Mutating a minibinder against ribonuclease H

Target, ribonuclease H from Clostridia: MKIVNIYTDGGCSNNQSDINTGGWGSVLEYNGKTKEIYGGEKNTTNNRMEIFAVLMALKELKTTDLIINIYSDSSYVINCLKEKWYIKWQKNGWINSQKKKVENKDLWEPLISEIQNFNNINFYRAKGHLNLSKNSELEKWHAKLKKINGNDFNYDLFIKVTKMNNLADELANKGIDENR

Starting minibinder: QFDDDDDDDLDDFEYYYQVFKFGGGDIERLLRASRRTLRLARRLPISRRDFRRLRRAFRRLERSRSERDFSRFFRVFERVFRRVKRRFRRRSR

The two are predicted to dock like this:
Amino acid sequence: MKIVNIYTDGGCSNNQSDINTGGWGSVLEYNGKTKEIYGGEKNTTNNRMEIFAVLMALKELKTTDLIINIYSDSSYVINCLKEKWYIKWQKNGWINSQKKKVENKDLWEPLISEIQNFNNINFYRAKGHLNLSKNSELEKWHAKLKKINGNDFNYDLFIKVTKMNNLADELANKGIDENR
Amino acid sequence: QFDDDDDDDLDDFEYYYQVFKFGGGDIERLLRASRRTLRLARRLPISRRDFRRLRRAFRRLERSRSERDFSRFFRVFERVFRRVKRRFRRRSR
């Protein structure tokens, strides 16, 4: 079975302001080769860019007979997808636990549609913005992420995921810079 | 004093914050999650006052199973969560 690893990141230069620039970046890795995609959007949010990065990465895939591993540092995205909150949203008319309309429905719906095309898709947490020169922080975060991602998330894999998510962060920043 | 168990409890507390804020759970799922956060709160650096407020809001929710009492519980929980998070930030610097 072919394995595709996807590393995503999204953000905004001024997330607290209605007037801002957001960016997103995704790295798709297959068989030792990578593809980098990115973009930007004015007047958005961190959470929207995080969803969009995953959506755009999935839309790059040409076949569905794949094992897909998605790594994101967004607990918002990863918790929804792992816990399948969207199933309950679909059943209750897109109302969250606070009895308010679910934010970003316009991005969640296309993303859910894309996910349903794949029989084997897995969602994992990454930690963004880790300094690879600070060993004590790396050991701390490896231990935390191993509890979240599972026992197979060994140290070498953690380091690779961290490097690739840092690259996705650089791509998101490039998207911001190009759309300022 | 922080150790690995304290960090794990904070991470679990943050997970439940996400569930309460963004999730689509029904009241029974939210009640179960709320009960788990009360157990976690015993192990976190939470003031006696904050813990009693959280427990009182939980017990009201447990009896009524109402959306109104869940909203009240969440407002208390959110306040407690922010205070705990600030204490961990200061200790982690």

Nothing here was measured: every structure and every effect on binding is a computed prediction.

Candidate 1. F20V, D26Q and F74R together were flagged as probably binding far more loosely than the starting design. The binder's F20 had made a backbone hydrogen bond to target Q98, its F74 had packed against the same residue, and its D26 had only grazed target K88. The variant could not be placed reliably on the target, so no new contacts explained the loss. The starting design was kept.

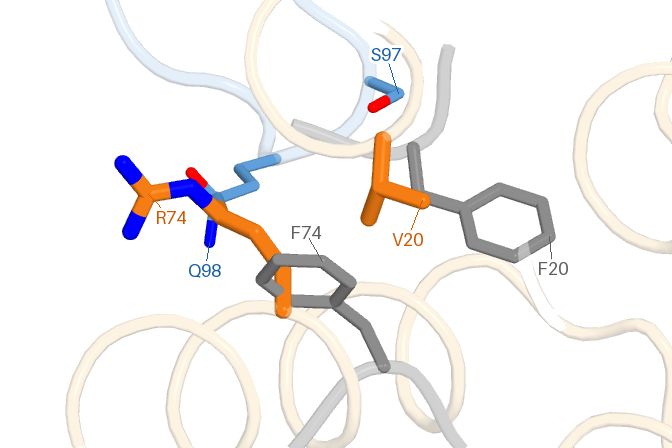
Binder mutations F20V and F74R beside target S97 and Q98, with old side chains in gray, new ones in orange and target residues in blue. Here and below, any dashes link polar atoms that lie close in one sampled model; the text follows the consensus of the predictions, so the two can differ.

Candidate 2. D11F, F20Y and F74Q appeared highly detrimental to predicted binding. Binder D11 had only brushed target K144, and again no dependable complex emerged. Both candidates to this point had replaced the binder's F20 and F74, suggesting that at least one of these rings mattered, though neither was tested alone. The starting design remained the best design so far.

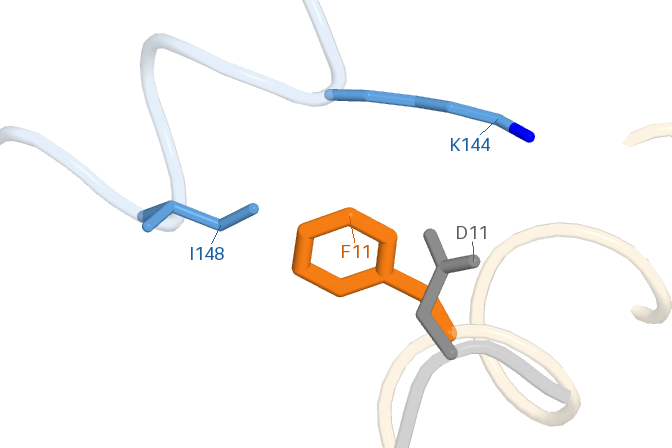
Binder mutation D11F near target K144 and I148, with the variant laid onto the earlier design's pose.

Candidate 3. For L30H, predicted binding moved neither clearly up nor down. In the binder's second helix, L30 had rested against target S97. Histidine kept that contact and added a hydrogen bond to the serine. A new hydrogen bond often just replaces one made with water, which may be why it brought no evident gain. The mutation was not retained.

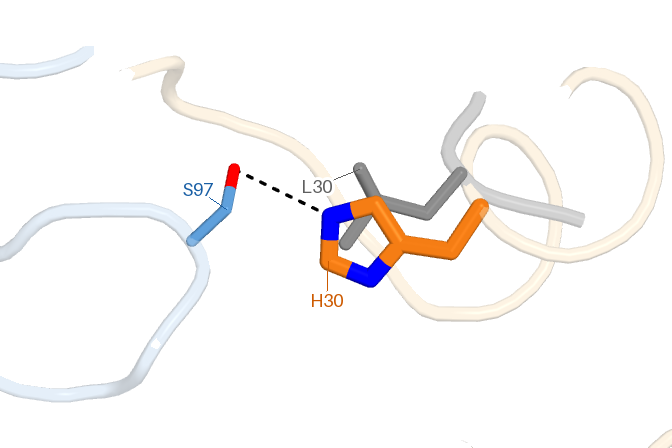
Binder mutation L30H beside target S97.

Candidate 4. According to the model, D8Q, E67Q and S71N likely enhanced binding. In the binder's fourth helix, Q67 gave up a salt bridge to target K99 but still packed against it, and hydrogen bonded to the backbone of target S97. Binder N71 packed against target Q98 and bonded to its backbone, where serine had made no lasting contact. D8Q traded a salt bridge with target K147 for a faint touch on K144. Amides gripping the target loop's backbone plausibly drove the gain, but no mutation was isolated. All three were carried forward.

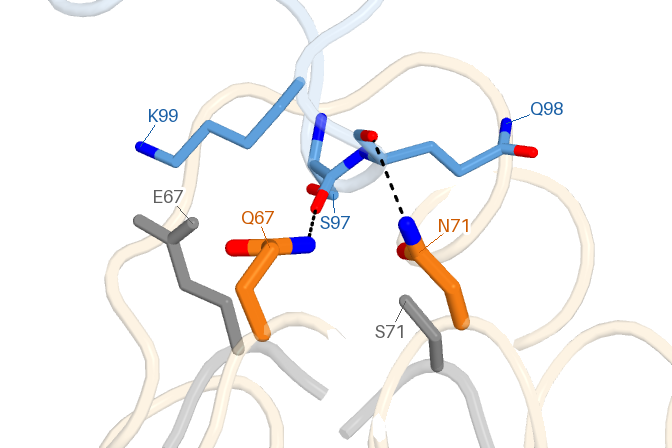
Binder mutations E67Q and S71N beside target S97, Q98 and K99.

Candidate 5. With D7L, Q18N and F20L, the modelled interaction benefited. Binder L7 lost the aspartate's salt bridge to target K140 and only skimmed W141. The shorter N18 kept a hydrogen bond to target S75 and packing against Y76 and W85, but lost bonds to N79 and the Y76 backbone. Binder L20 made a backbone hydrogen bond to target S97, which F20 had scarcely touched. The whole binder also shifted, so the gain may have reflected a better overall fit. This became the best design so far.

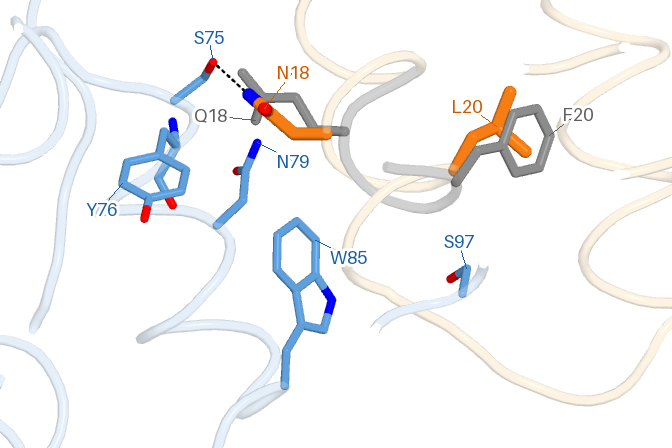
Binder mutations Q18N and F20L with target S75, Y76, N79, W85 and S97.

Candidate 6. The prediction flagged G23A as probably looser than the best design so far. In the loop after the binder's first helix, G23 had made a backbone hydrogen bond to target K88. Alanine instead bonded to target S97 and packed against W85, while the distant salt bridge from binder D5 to target K140 disappeared. Even a methyl group may have been enough to reseat the helix. Glycine was kept.

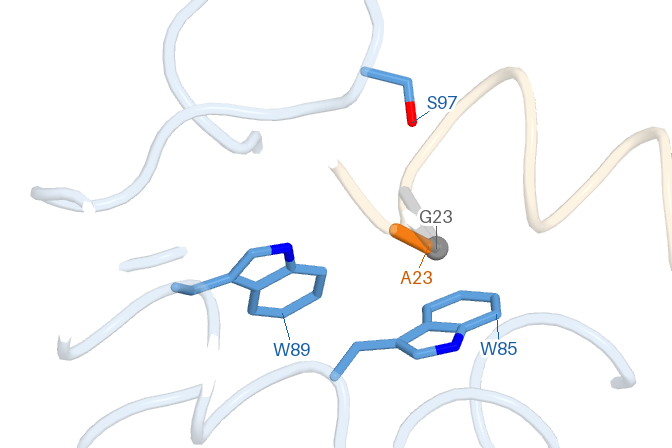
Binder mutation G23A with target W85, W89 and S97.

Candidate 7. V19R appeared detrimental to computed binding. Both valine and arginine at this position in the binder's first helix packed against target W85, so the contacts did not explain the decline. One possibility is that a long, charged side chain cost more to hold in place than a compact, nonpolar one. Valine stayed.

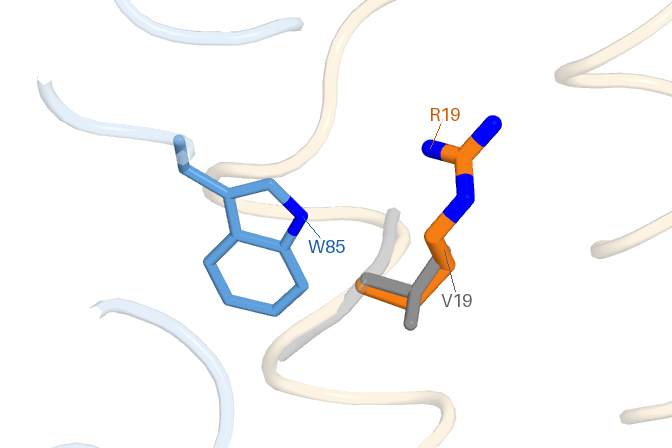
Binder mutation V19R beside target W85.

Candidate 8. For Y15S, G24P and R72A, the predicted direction of binding was steeply downward. Binder Y15 had packed against target N79 and hydrogen bonded to E83, while binder G24 had made a backbone bond to target S97. The variant docked differently, with its S15 against target Y30 and its P24 making no stable contact. Binder position 72 had none before or after. Losing either of the old attachments could have displaced the binder, and the candidate was dropped.

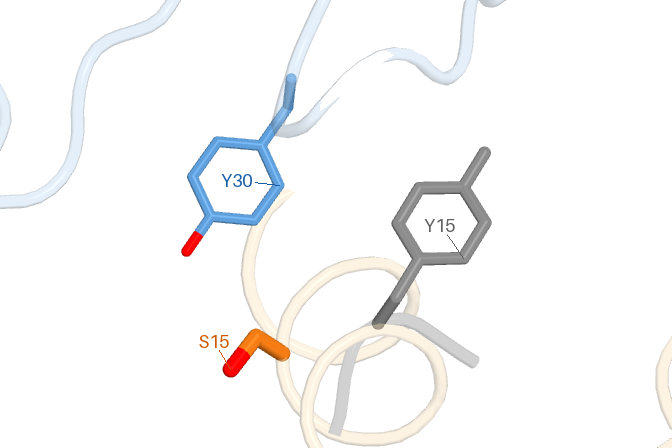
Binder mutation Y15S near target Y30, with the old binder laid onto the new pose.

Candidate 9. By the model's account, D4V, G24P and F74V likely diminished binding greatly. Previously, binder D4 had lain against target E137, binder G24 had bonded to target S97, and binder F74 had packed against target Q98. No trustworthy arrangement was found for the variant, and this result alone could not separate the three effects. The best design so far was unchanged.

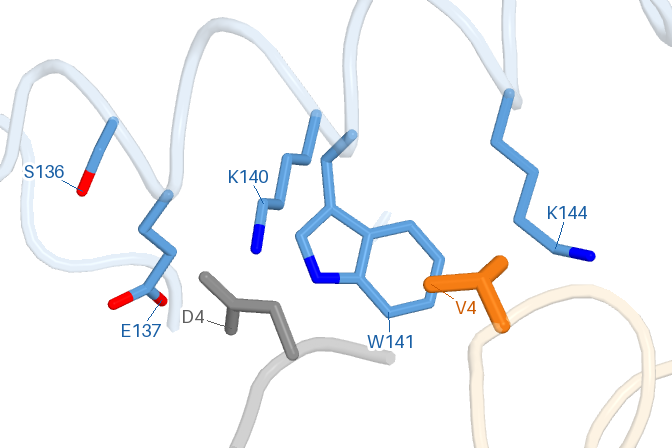
Binder mutation D4V near target S136, E137, K140, W141 and K144, with the variant laid onto the earlier design's pose.

Candidate 10. With D4V alone, the predicted interaction benefited. Binder D4 had held its negative charge close to that of target E137. Valine packed against target E137, K140 and W141, probably relieving the repulsion while adding nonpolar contact. D4V was carried forward. Its presence in candidate 9 showed how a useful mutation can be hidden by its companions.

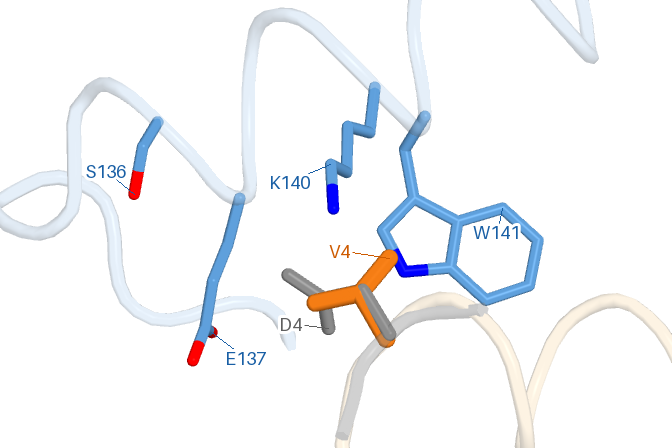
Binder mutation D4V with target S136, E137, K140 and W141.

Candidate 11. N71L was flagged as probably far looser in the model than the best design so far. Leucine still packed against target Q98 but could not make the asparagine's hydrogen bond to its backbone. Farther away, binder V4 lost contact with target W141, and binder D5 and Q8 lost their bonds to target K140. Since the two side chains are similar in size, the polar amide seemed to be what mattered. N71 was kept.

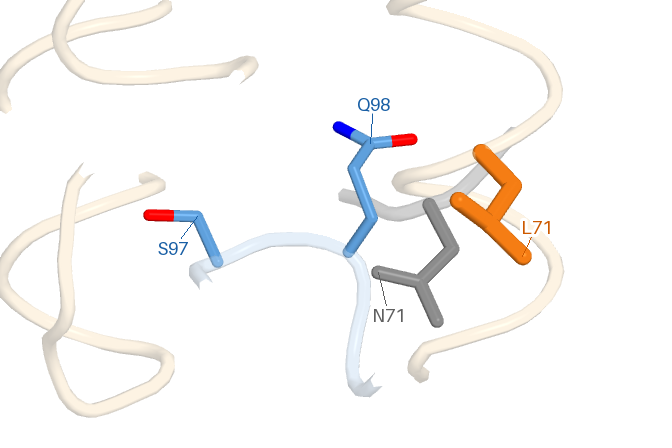
Binder mutation N71L beside target S97 and Q98.

Candidate 12. G23A, now tried in the design carrying V4, appeared detrimental to predicted binding. As before, alanine exchanged the backbone bond to target K88 for one to S97 and leaned on W85. Binder D5 again lost its salt bridge, and binder V4 moved from target E137 and W141 toward A143. The repeat suggested that this loop influenced how the far end of the helix sat. Glycine stayed.

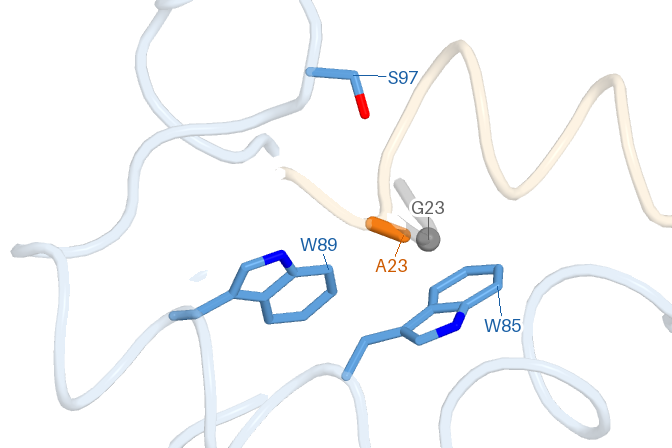
Binder mutation G23A beside target W85, W89 and S97.

Candidate 13. For G24P alone, computed binding went sharply downward. The binder lost this residue's backbone hydrogen bond to target S97 and settled in a different orientation, with proline making no persistent contact. Proline has no backbone NH and cannot adopt many of glycine's conformations, so it probably reshaped the loop. It may also have contributed to the losses in candidates 8 and 9, and it was not retained.

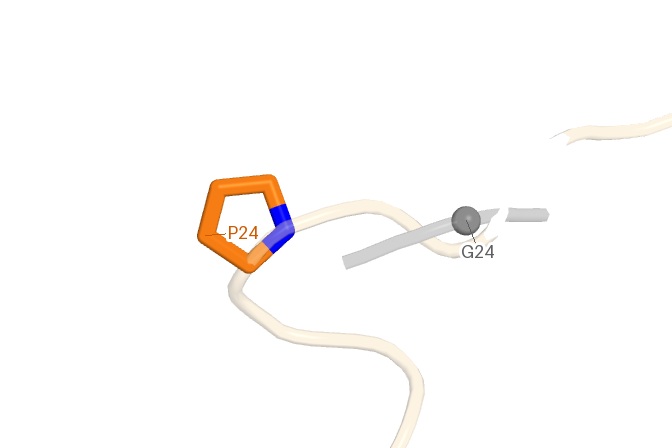
Binder mutation G24P, with the old binder laid onto the new pose and no target residue near enough to draw.

Candidate 14. From what the model said, G23A, L30K and F70Y likely diminished binding severely. Binder G23 had bonded to target K88, while binder L30 had grazed target S97 and F70 had packed against it. The variant had no reliable placement to interpret. G23A alone had cost less, so the other mutations probably added to the damage in this combination. None was carried forward.

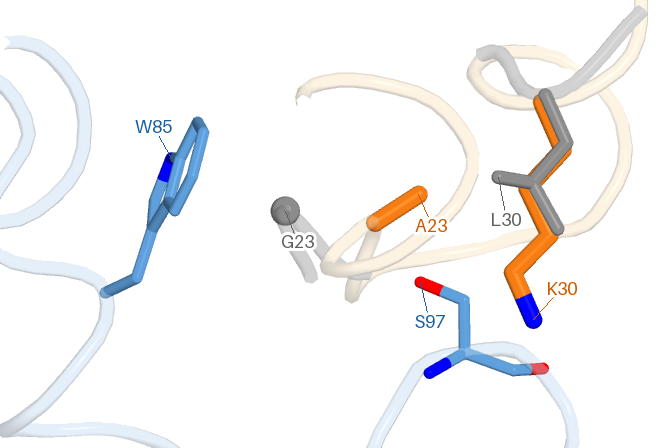
Binder mutations G23A and L30K near target W85 and S97, with the variant laid onto the earlier design's pose.

Candidate 15. The modelled interaction between the target and the Q67H variant suffered. Binder Q67 had hydrogen bonded to the backbone of target S97 and packed against K99, whereas histidine hardly reached S97. Binder N71 also lost its bond to the backbone of target Q98. The stiffer ring apparently could not match glutamine's reach, and the two amides may have supported each other. Q67 remained.

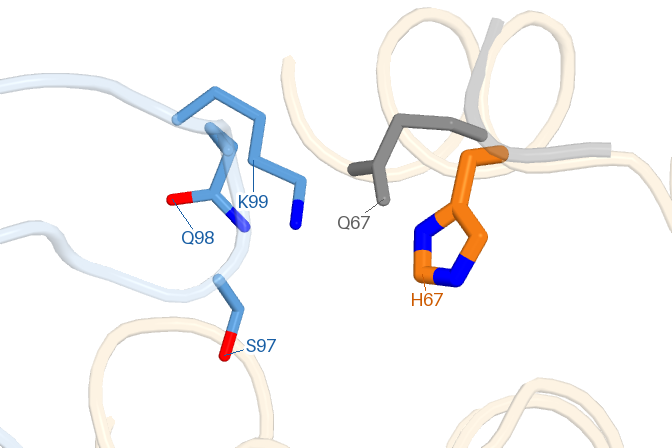
Binder mutation Q67H with target S97, Q98 and K99.

Candidate 16. V19R, I46V and F70Y were predicted to be probably indistinguishable from the best design so far. Binder R19 still packed against target W85, and binder Y70 against target S97, while binder position 46 stayed out of regular contact. Binder N18 lost its hydrogen bond to target S75. The contacts did not reveal why V19R, unfavorable alone, was tolerated here. The mutations were not adopted.

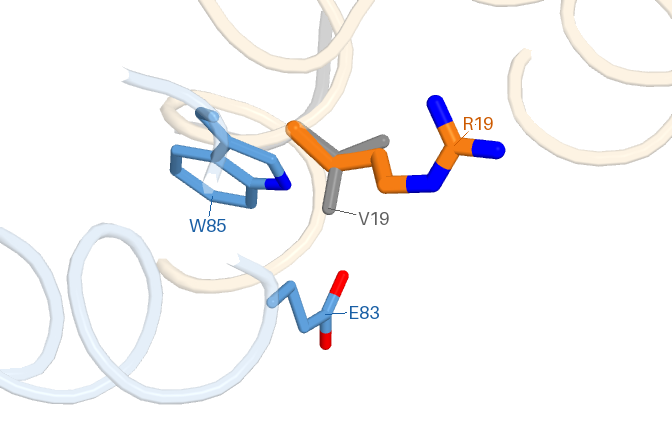
Binder mutation V19R with target E83 and W85.

Candidate 17. For Y15S, G24P and L30K, the expected direction of binding was downward. Binder S15 hydrogen bonded to target N79 but lost the tyrosine's packing there and its bond to E83. This time binder P24 packed against target W85, K88 and W89 in place of glycine's bond to S97, and binder K30 bonded to the backbone of target S97. These gains apparently did not offset the losses, which included the packing of binder N18 on target W85 and of binder F22 on target W89. The candidate was set aside.

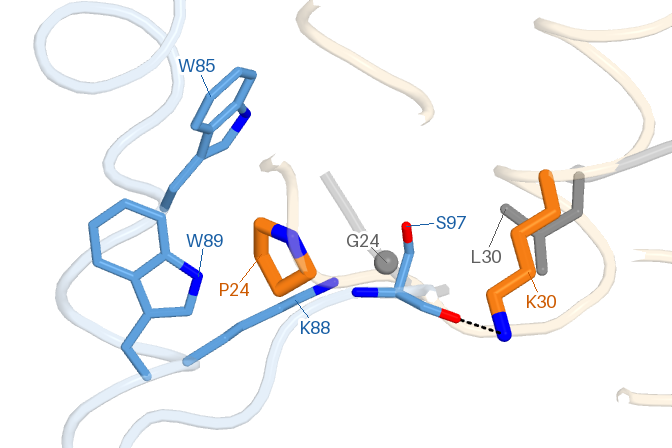
Binder mutations G24P and L30K with target W85, K88, W89 and S97.

The best design overall was candidate 10, which carried D4V, D7L, D8Q, Q18N, F20L, E67Q and S71N. It was predicted to bind far better than the starting design, with a confidently modelled interface.

Final minibinder: QFDVDDLQDLDDFEYYYNVLKFGGGDIERLLRASRRTLRLARRLPISRRDFRRLRRAFRRLERSRSQRDFNRFFRVFERVFRRVKRRFRRRSR

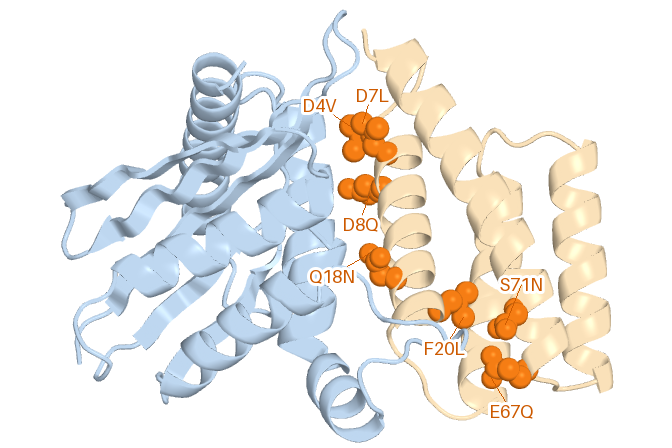
The whole final complex, with the target in pale blue, the binder in pale orange and side chains that differ from the start as orange spheres.

Against this target, the predictions favored a binder whose first helix carried much of the interface. At binder position 4, they preferred a small nonpolar side chain to an acid beside target E137. Acids remained where they met positive charges: binder D5 with target K140, binder D11 with target R125 and K144, and binder D12 with target K144. Binder Y15 engaged target N79 and E83, while binder N18, V19 and F22 covered the target's aromatic patch of Y76, W85 and W89. Most of these residues were never tested singly.

The target loop from S97 to K99 was best met by hydrogen bonds to its backbone, notably from amide side chains at binder positions 67 and 71, with the rings of binder F70 and F74 alongside. The predictions also favored glycine at binder positions 23 and 24. They argued against alanine at 23, proline at 24, histidine at 67, leucine at 71 and, less consistently, arginine at 19. Replacing binder Y15 or F74 also looked risky, although that was only tried together with other mutations.